# Fitting a Helical Minibinder to MepB

A cysteine in a loop near the N-terminus is the most distinctive residue of this site on MepB, a protein from Microbacteriaceae. The site also includes charged loop residues and strands rich in leucine and isoleucine.

Target sequence: MRTLRARHRDCSEPSADATNADYGAQTLTIDGLTARLRIGRVTPRKVGLFVAVWERGDDGTTRPFAAEGDTELLLVIVRDDAQLGLFTFPRRALCEHGILSVAGEGGKRGFRLYPPWSETSSAQARRTQQWQQGYFETISDLPA

Starting binder, 92 residues: MRTEEELKREIERLFKEASELMERAKNFMKESKVSWKARLKFVIVSALYEQMSREIKEEGEPSSKEELEEIVFLFKAILKIMREFLEEAEER

Predicted complex (target, then binder):
Amino acid sequence: MRTLRARHRDCSEPSADATNADYGAQTLTIDGLTARLRIGRVTPRKVGLFVAVWERGDDGTTRPFAAEGDTELLLVIVRDDAQLGLFTFPRRALCEHGILSVAGEGGKRGFRLYPPWSETSSAQARRTQQWQQGYFETISDLPA
Amino acid sequence: MRTEEELKREIERLFKEASELMERAKNFMKESKVSWKARLKFVIVSALYEQMSREIKEEGEPSSKEELEEIVFLFKAILKIMREFLEEAEER
């Protein structure tokens, strides 16, 4: 496992995707798991961040990623004026919360993120923040 | 506060410094075994650096002083995280 394979999996070249480019879309392998990376965007005058998570099909249409596909992790980088954080969503969580489609049904092309520092007020936003909290970690404090 | 010209010069300096630290980090990743968390931190900082660099190139010159100040802030954050990564990695 310390072979060229293990090292190259960690260092696989990210595949940029112009369809989600405003969100830093990349696909890479992290410790053998296929991961999709995004940068959440702060939206003006709204709590939290938003991220696009969709792919273009062979027929040119856009669709949510499928649970039957190769998405094993979704990583979303989030920040505010003081913190840099990361959500790491496994496939199981993405399915449970309707982000991945299952058998062609459901899924989302984007969703809102509420890191712990977001001051949510609506019941829906609070419930979303609560389940997302289990997948959140702080990466670094940012300079003032 | 600072003028637009002073901010632009600072951005050039920070970008050069960030590029140099990014190169050091890439070399360290190639030559050393690093923990899963260190690799993840490097991937995150690299993604932020590349996104900011692309936005600067695509938008040309920033249109306001506030935009320049945000760019300075983000580069300083990247540099802080990069230095922390290298210090932690070099201790191993």

Every structure and outcome here came from a computed prediction of the interface, and none was measured.

In the starting model, binder helix 2 laid I44 and L48 against the target's strands, while helix 3 lay against target R79 and the C-terminal segment. Each variant was built on, and compared with, the working design, meaning the best design up to that point. All mutations were in the binder.

## 1. I44→R/L48→I

With I44→R/L48→I, predicted affinity decreased sharply. Binder I44 had rested on target I77, L86 and I139, and L48 on target I39, I77 and L84. The variant had no reliable placement and was dropped. Burying arginine among hydrocarbon side chains was the likeliest problem, although neither mutation was tested alone.

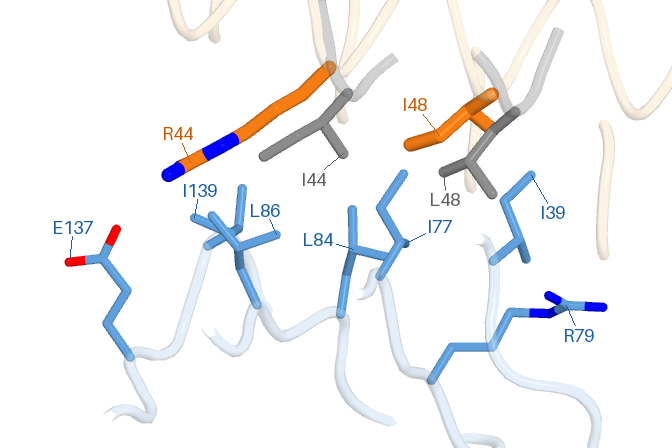
I44→R/L48→I laid onto the earlier pose near target I39, I77, L84 and L86, with old side chains gray, new ones orange and target residues blue. In every panel, a dashed line is a polar contact in that particular model; a bond that most other predictions lack is treated as absent in the text.

## 2. L74→M/A77→M

L74→M/A77→M came out ahead in the prediction and became the working design. Both helix 3 positions kept their partners, with M74 against target R79 and M77 against target L142. Long, flexible methionines may have fitted these surfaces more closely, but the gain could not be assigned to either one.

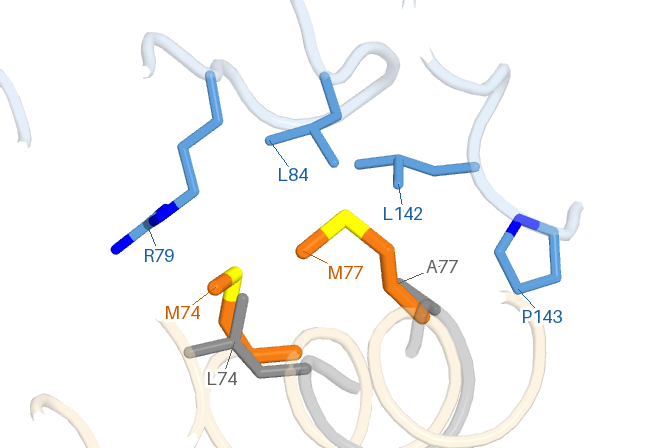
L74→M/A77→M with target R79, L84, L142 and P143.

## 3. R39→K/I44→L/M77→F

R39→K/I44→L/M77→F left predicted affinity about level and was not kept. Binder R39 had lain against target D10 and C11, whereas K39 formed a salt bridge with that aspartate. L44 retained the isoleucine's partners, and F77 reached target L84 and P143 as well as L142. Elsewhere, binder K37 paired with target E137, but binder K80 lost its hydrogen bond to target S140. Gains and losses may have cancelled.

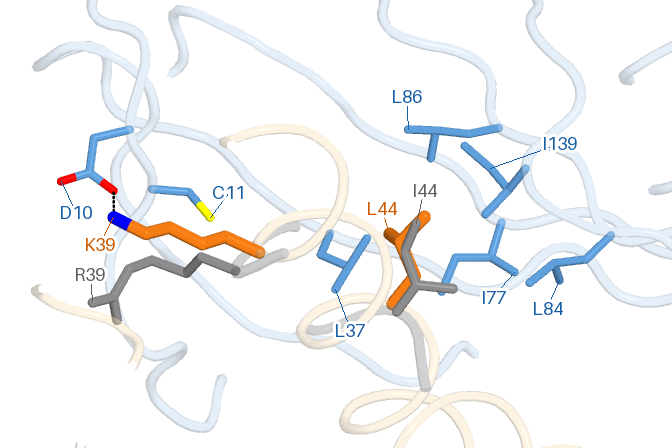
R39→K/I44→L with target D10, C11, I77, L86 and I139.

## 4. I44→E/Q51→K

The I44→E/Q51→K variant underperformed badly in silico and was discarded. No dependable complex emerged. Binder Q51 had touched target I39 and hydrogen-bonded to the backbone of target D22, while I44 had occupied the hydrophobic strand patch. Glutamate is costly to strip of water, so it probably suited that patch poorly, though the lysine may also have contributed.

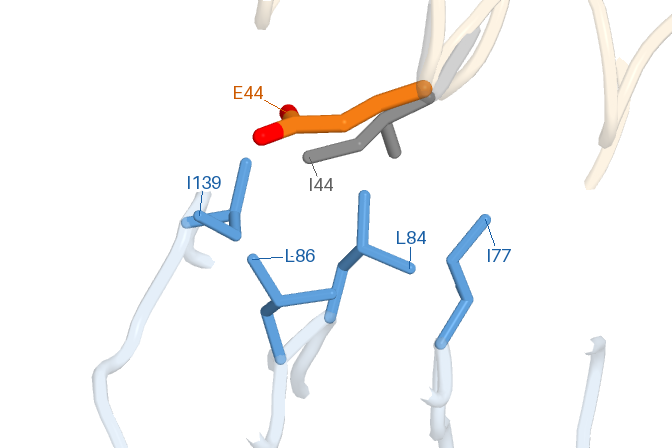
I44→E laid onto the earlier pose, with target I77, L84, L86 and I139.

## 5. V34→H/I44→F/F73→L

V34→H/I44→F/F73→L came out far behind in the prediction and was rejected. Binder V34, in a loop, had made no lasting contact, and F73 had leaned on target L142. The variant's position was too uncertain to read new contacts. A rigid aromatic ring may have been too bulky for the space I44 had filled, but the three effects could not be separated.

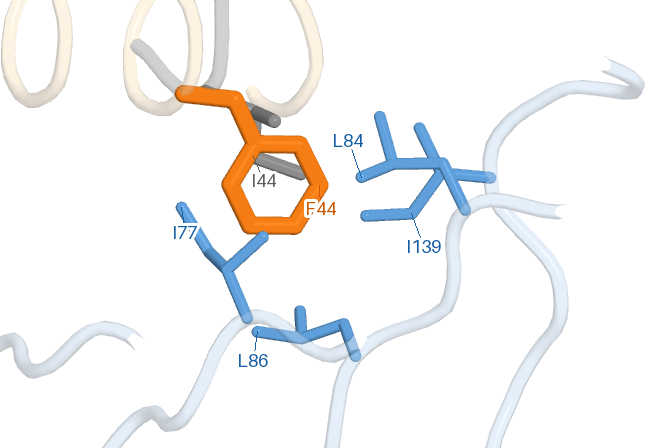
I44→F with target I77, L84, L86 and I139.

## 6. F73→L/K76→V

After F73→L/K76→V, the modelled interaction was about as strong as before, and the working design stood. The binder shifted, and position 73 left target L142 to graze target D81. Position 76 lost a faint contact with target P143. Even though binder E70 approached the like charge of target D81, this stretch of helix 3 appeared tolerant.

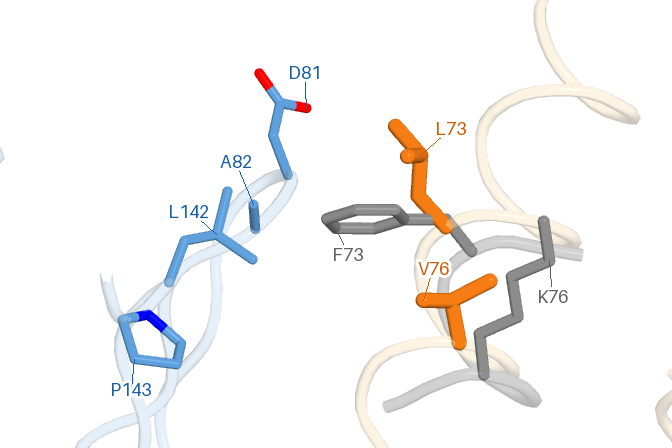
F73→L/K76→V with target D81, A82, L142 and P143.

## 7. R39→Q/L48→R

Predicted affinity fell steeply with R39→Q/L48→R, which was not retained. Binder R39 had contacted target D10 and C11, and L48 had rested on target L84, but the variant found no convincing docking position. A charge facing the hydrophobic strands was a plausible cause, as was the loss of a positive charge beside the aspartate.

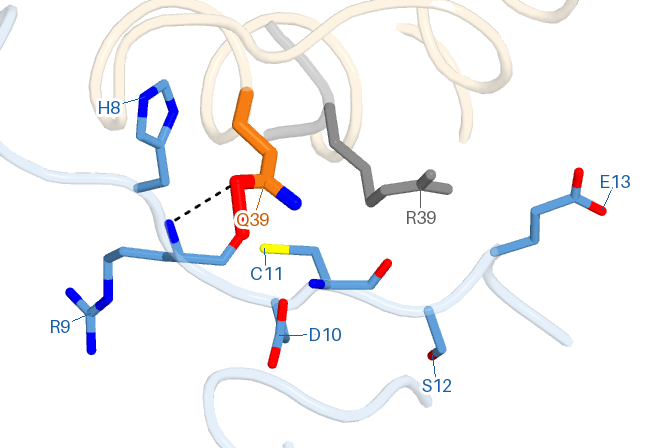
R39→Q with the target segment from H8 to E13.

## 8. L40→I

L40→I weakened the modelled interaction and was set aside. On binder helix 2, L40 had nestled against target L86, whereas I40 only brushed target L86 and I139. The two side chains are isomers, so shape was the probable cause: isoleucine branches nearer the backbone and puts less bulk at its tip.

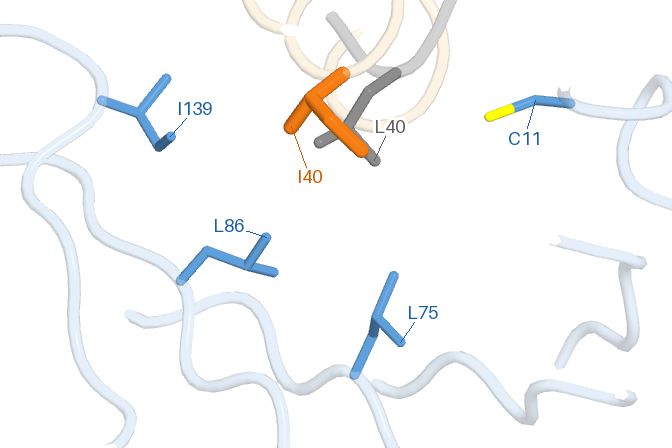
L40→I with target C11, L75, L86 and I139.

## 9. S35→G/L48→Q

S35→G/L48→Q was expected to hurt binding, so the working design stayed. Binder loop position 35 had no stable partner before or after, and Q48 still met target L84. However, the binder shifted, separating its V43 from target L28 and its M77 from target L142 while making new contacts near the start of helix 2. Either a looser loop or a polar amide on a nonpolar surface could have been responsible.

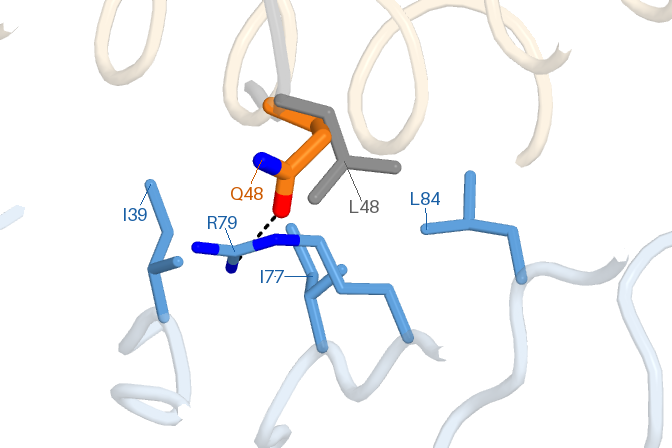
L48→Q with target I39, I77, R79 and L84, the old binder laid onto the new pose.

## 10. S46→K/E50→N

Predicted affinity increased with S46→K/E50→N, and both mutations were carried forward. Neither helix 2 position had engaged the target consistently. Now K46 lay against target P14, N50 lightly touched target Q26, and binder W36 gained contact with target C11. Lysine's hydrocarbon stem can cover a proline ring, so the pair may have helped by extending the interface along the N-terminal loop.

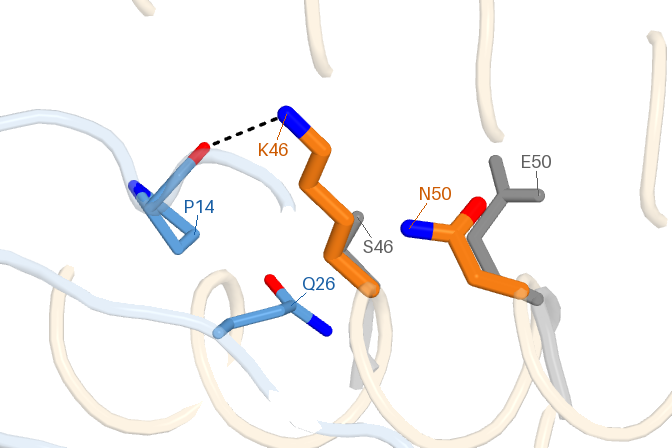
S46→K/E50→N with target P14 and Q26.

## 11. R39→N/Q51→K

R39→N/Q51→K underperformed in silico and was dropped. N39 stayed against target C11 and added a hydrogen bond to its backbone, while K51 kept the glutamine's contact with target I39. The cost may have arisen elsewhere, since binder W36 parted from target C11 and binder K46 from target P14.

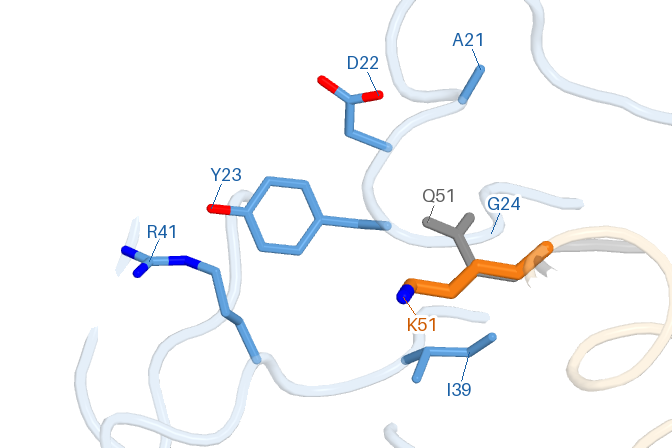
Q51→K with target A21, D22, Y23, G24, I39 and R41.

## 12. L40→I

Made on the newer working design, L40→I greatly decreased predicted affinity, and leucine was retained. Position 40 exchanged target L86 and I139 for target C11. Binder W36, K46 and A47 lost their respective contacts with target C11, P14 and L37. Moving a single branch point apparently disturbed packing along much of helix 2.

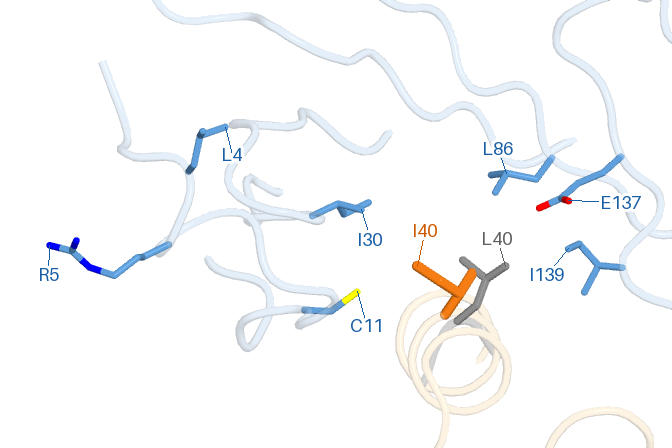
L40→I with target C11, I30, L86 and I139 among the surrounding residues.

## 13. W36→L/A47→H

The modelled interaction became much weaker with W36→L/A47→H, which was discarded. Binder W36 had spanned target L4, R9, C11 and I30, whereas L36 only skimmed target I30 and D31. H47 still met target L37, but the binder shifted and its V43 and K46 left target P14. Losing the broad indole, crowding the alanine's position, or both could explain the result.

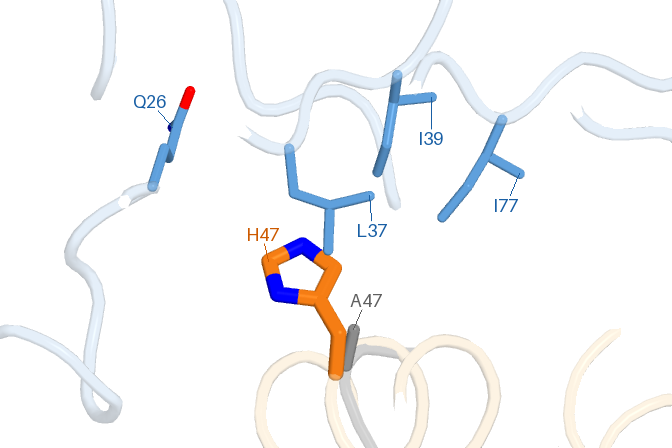
A47→H with target Q26, L37, I39 and I77.

## 14. F42→Y/K80→Q/R83→N

F42→Y/K80→Q/R83→N outperformed the working design in silico and replaced it. Binder F42 had lacked a regular partner, but Y42 lay against target E13 and hydrogen-bonded to it. On helix 3, Q80 traded the lysine's hydrogen bonds to target S140 and D141 for contact with target P143, while position 83 remained unengaged. The tyrosine hydroxyl offered an attractive explanation, though no variant isolated it.

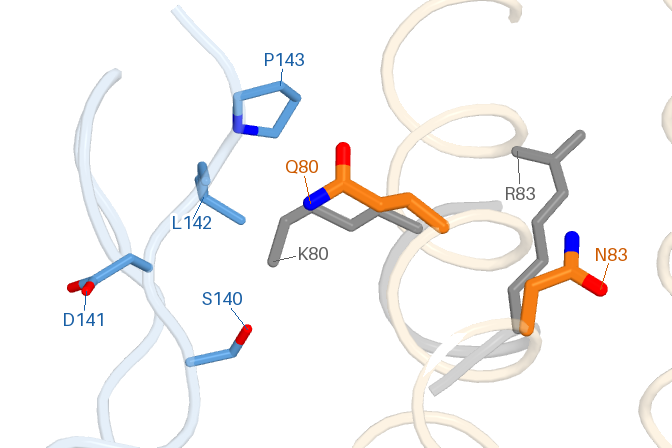
K80→Q/R83→N with target S140, D141, L142 and P143.

## 15. E70→D

E70→D made no appreciable difference to the prediction and was not adopted. Both acids formed a salt bridge from helix 3 to target R79, whose long, flexible side chain could presumably accommodate a shorter partner.

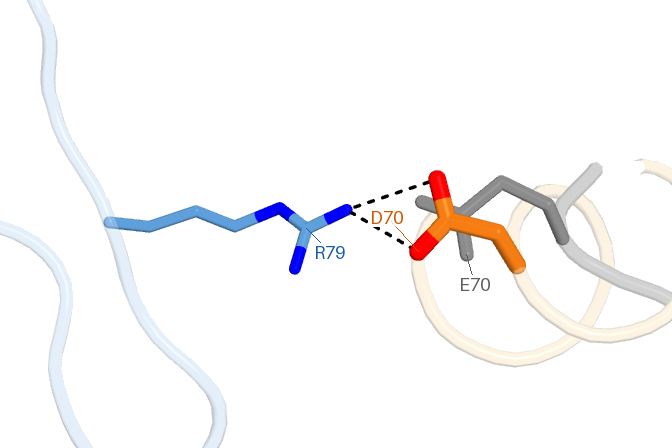
E70→D with target R79.

## 16. R54→K

With R54→K, predicted affinity held roughly steady, and arginine stayed. From helix 2, R54 had hydrogen-bonded to the target backbone at D17 and A25 and rested on target A21, which K54 merely grazed. Those bonds may have been worth little because water could replace them.

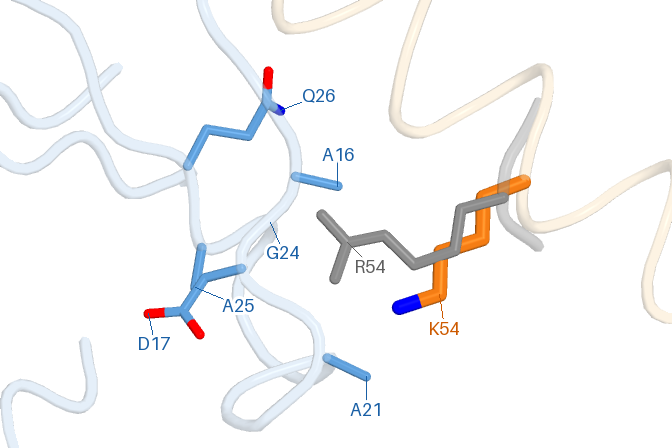
R54→K with target D17, A21, A25 and neighbouring residues.

## 17. I44→V

I44→V strengthened the modelled interaction and was kept. V44 preserved the contacts with target I77, L84 and L86 and added target I139, which binder L40 released. Binder K26, on helix 1, reached target E13, while binder Q51 lost contact with target A21 and G24. Valine retains isoleucine's branching with one carbon fewer, which may have let the helix settle more comfortably.

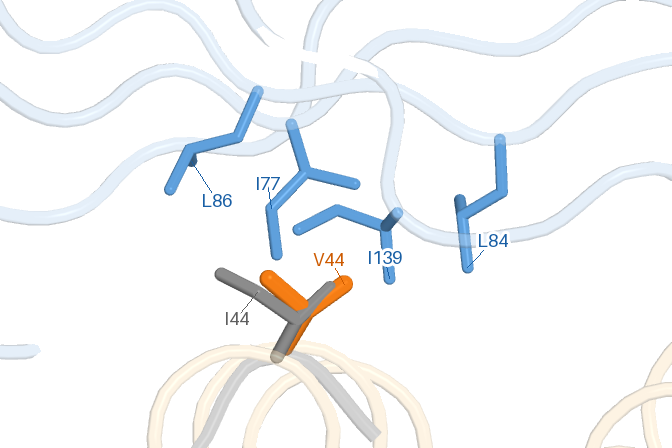
I44→V with target I77, L84, L86 and I139.

## The final design

Variant 17 was the best overall and came out far ahead of the starting binder in the prediction, with a confidently modelled interface. It carried F42→Y/I44→V/S46→K/E50→N/L74→M/A77→M/K80→Q/R83→N.

Final sequence: MRTEEELKREIERLFKEASELMERAKNFMKESKVSWKARLKYVVVKALYNQMSREIKEEGEPSSKEELEEIVFMFKMILQIMNEFLEEAEER

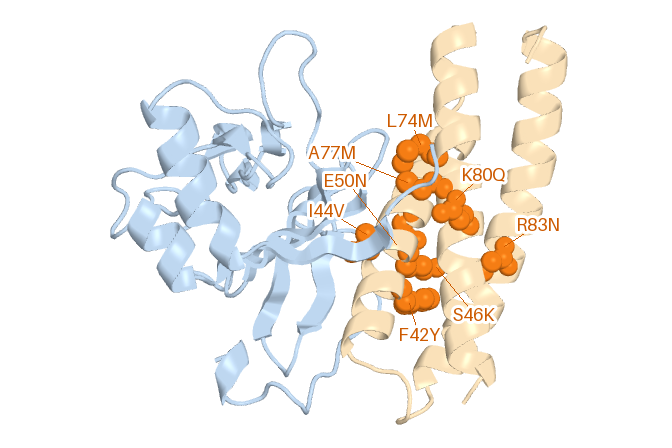
The final complex, with the target pale blue, the binder pale orange and side chains that differ from the start as orange spheres.

## What MepB wants from a binder

The predictions favored an aliphatic face on binder helix 2 against the target's strands. Valine served best at position 44, and leucine clearly surpassed isoleucine at 40. Every variant that replaced binder W36, A47 or L48 fell behind, suggesting a need for a broad aromatic, a small residue and a leucine, respectively, although each was changed alongside other positions.

Around this core, the favored designs engaged the target's loops. Binder R39 paired with target D10, Y42 hydrogen-bonded to target E13, K46 covered target P14, and N50 bonded to that proline's backbone and to target Q26. On helix 3, methionines at 74 and 77 lay over target R79 and L142, and Q80 met target P143. These mutations arrived in groups, so their individual worth remained uncertain. Either acid served at binder position 70, and either arginine or lysine at 54.

The predictions argued against charged or aromatic residues at binder position 44 and polar or charged ones at 48, on the evidence of combined mutations. The most direct warning was against isoleucine at 40, where matching leucine's size and hydrophobicity was not enough without its shape.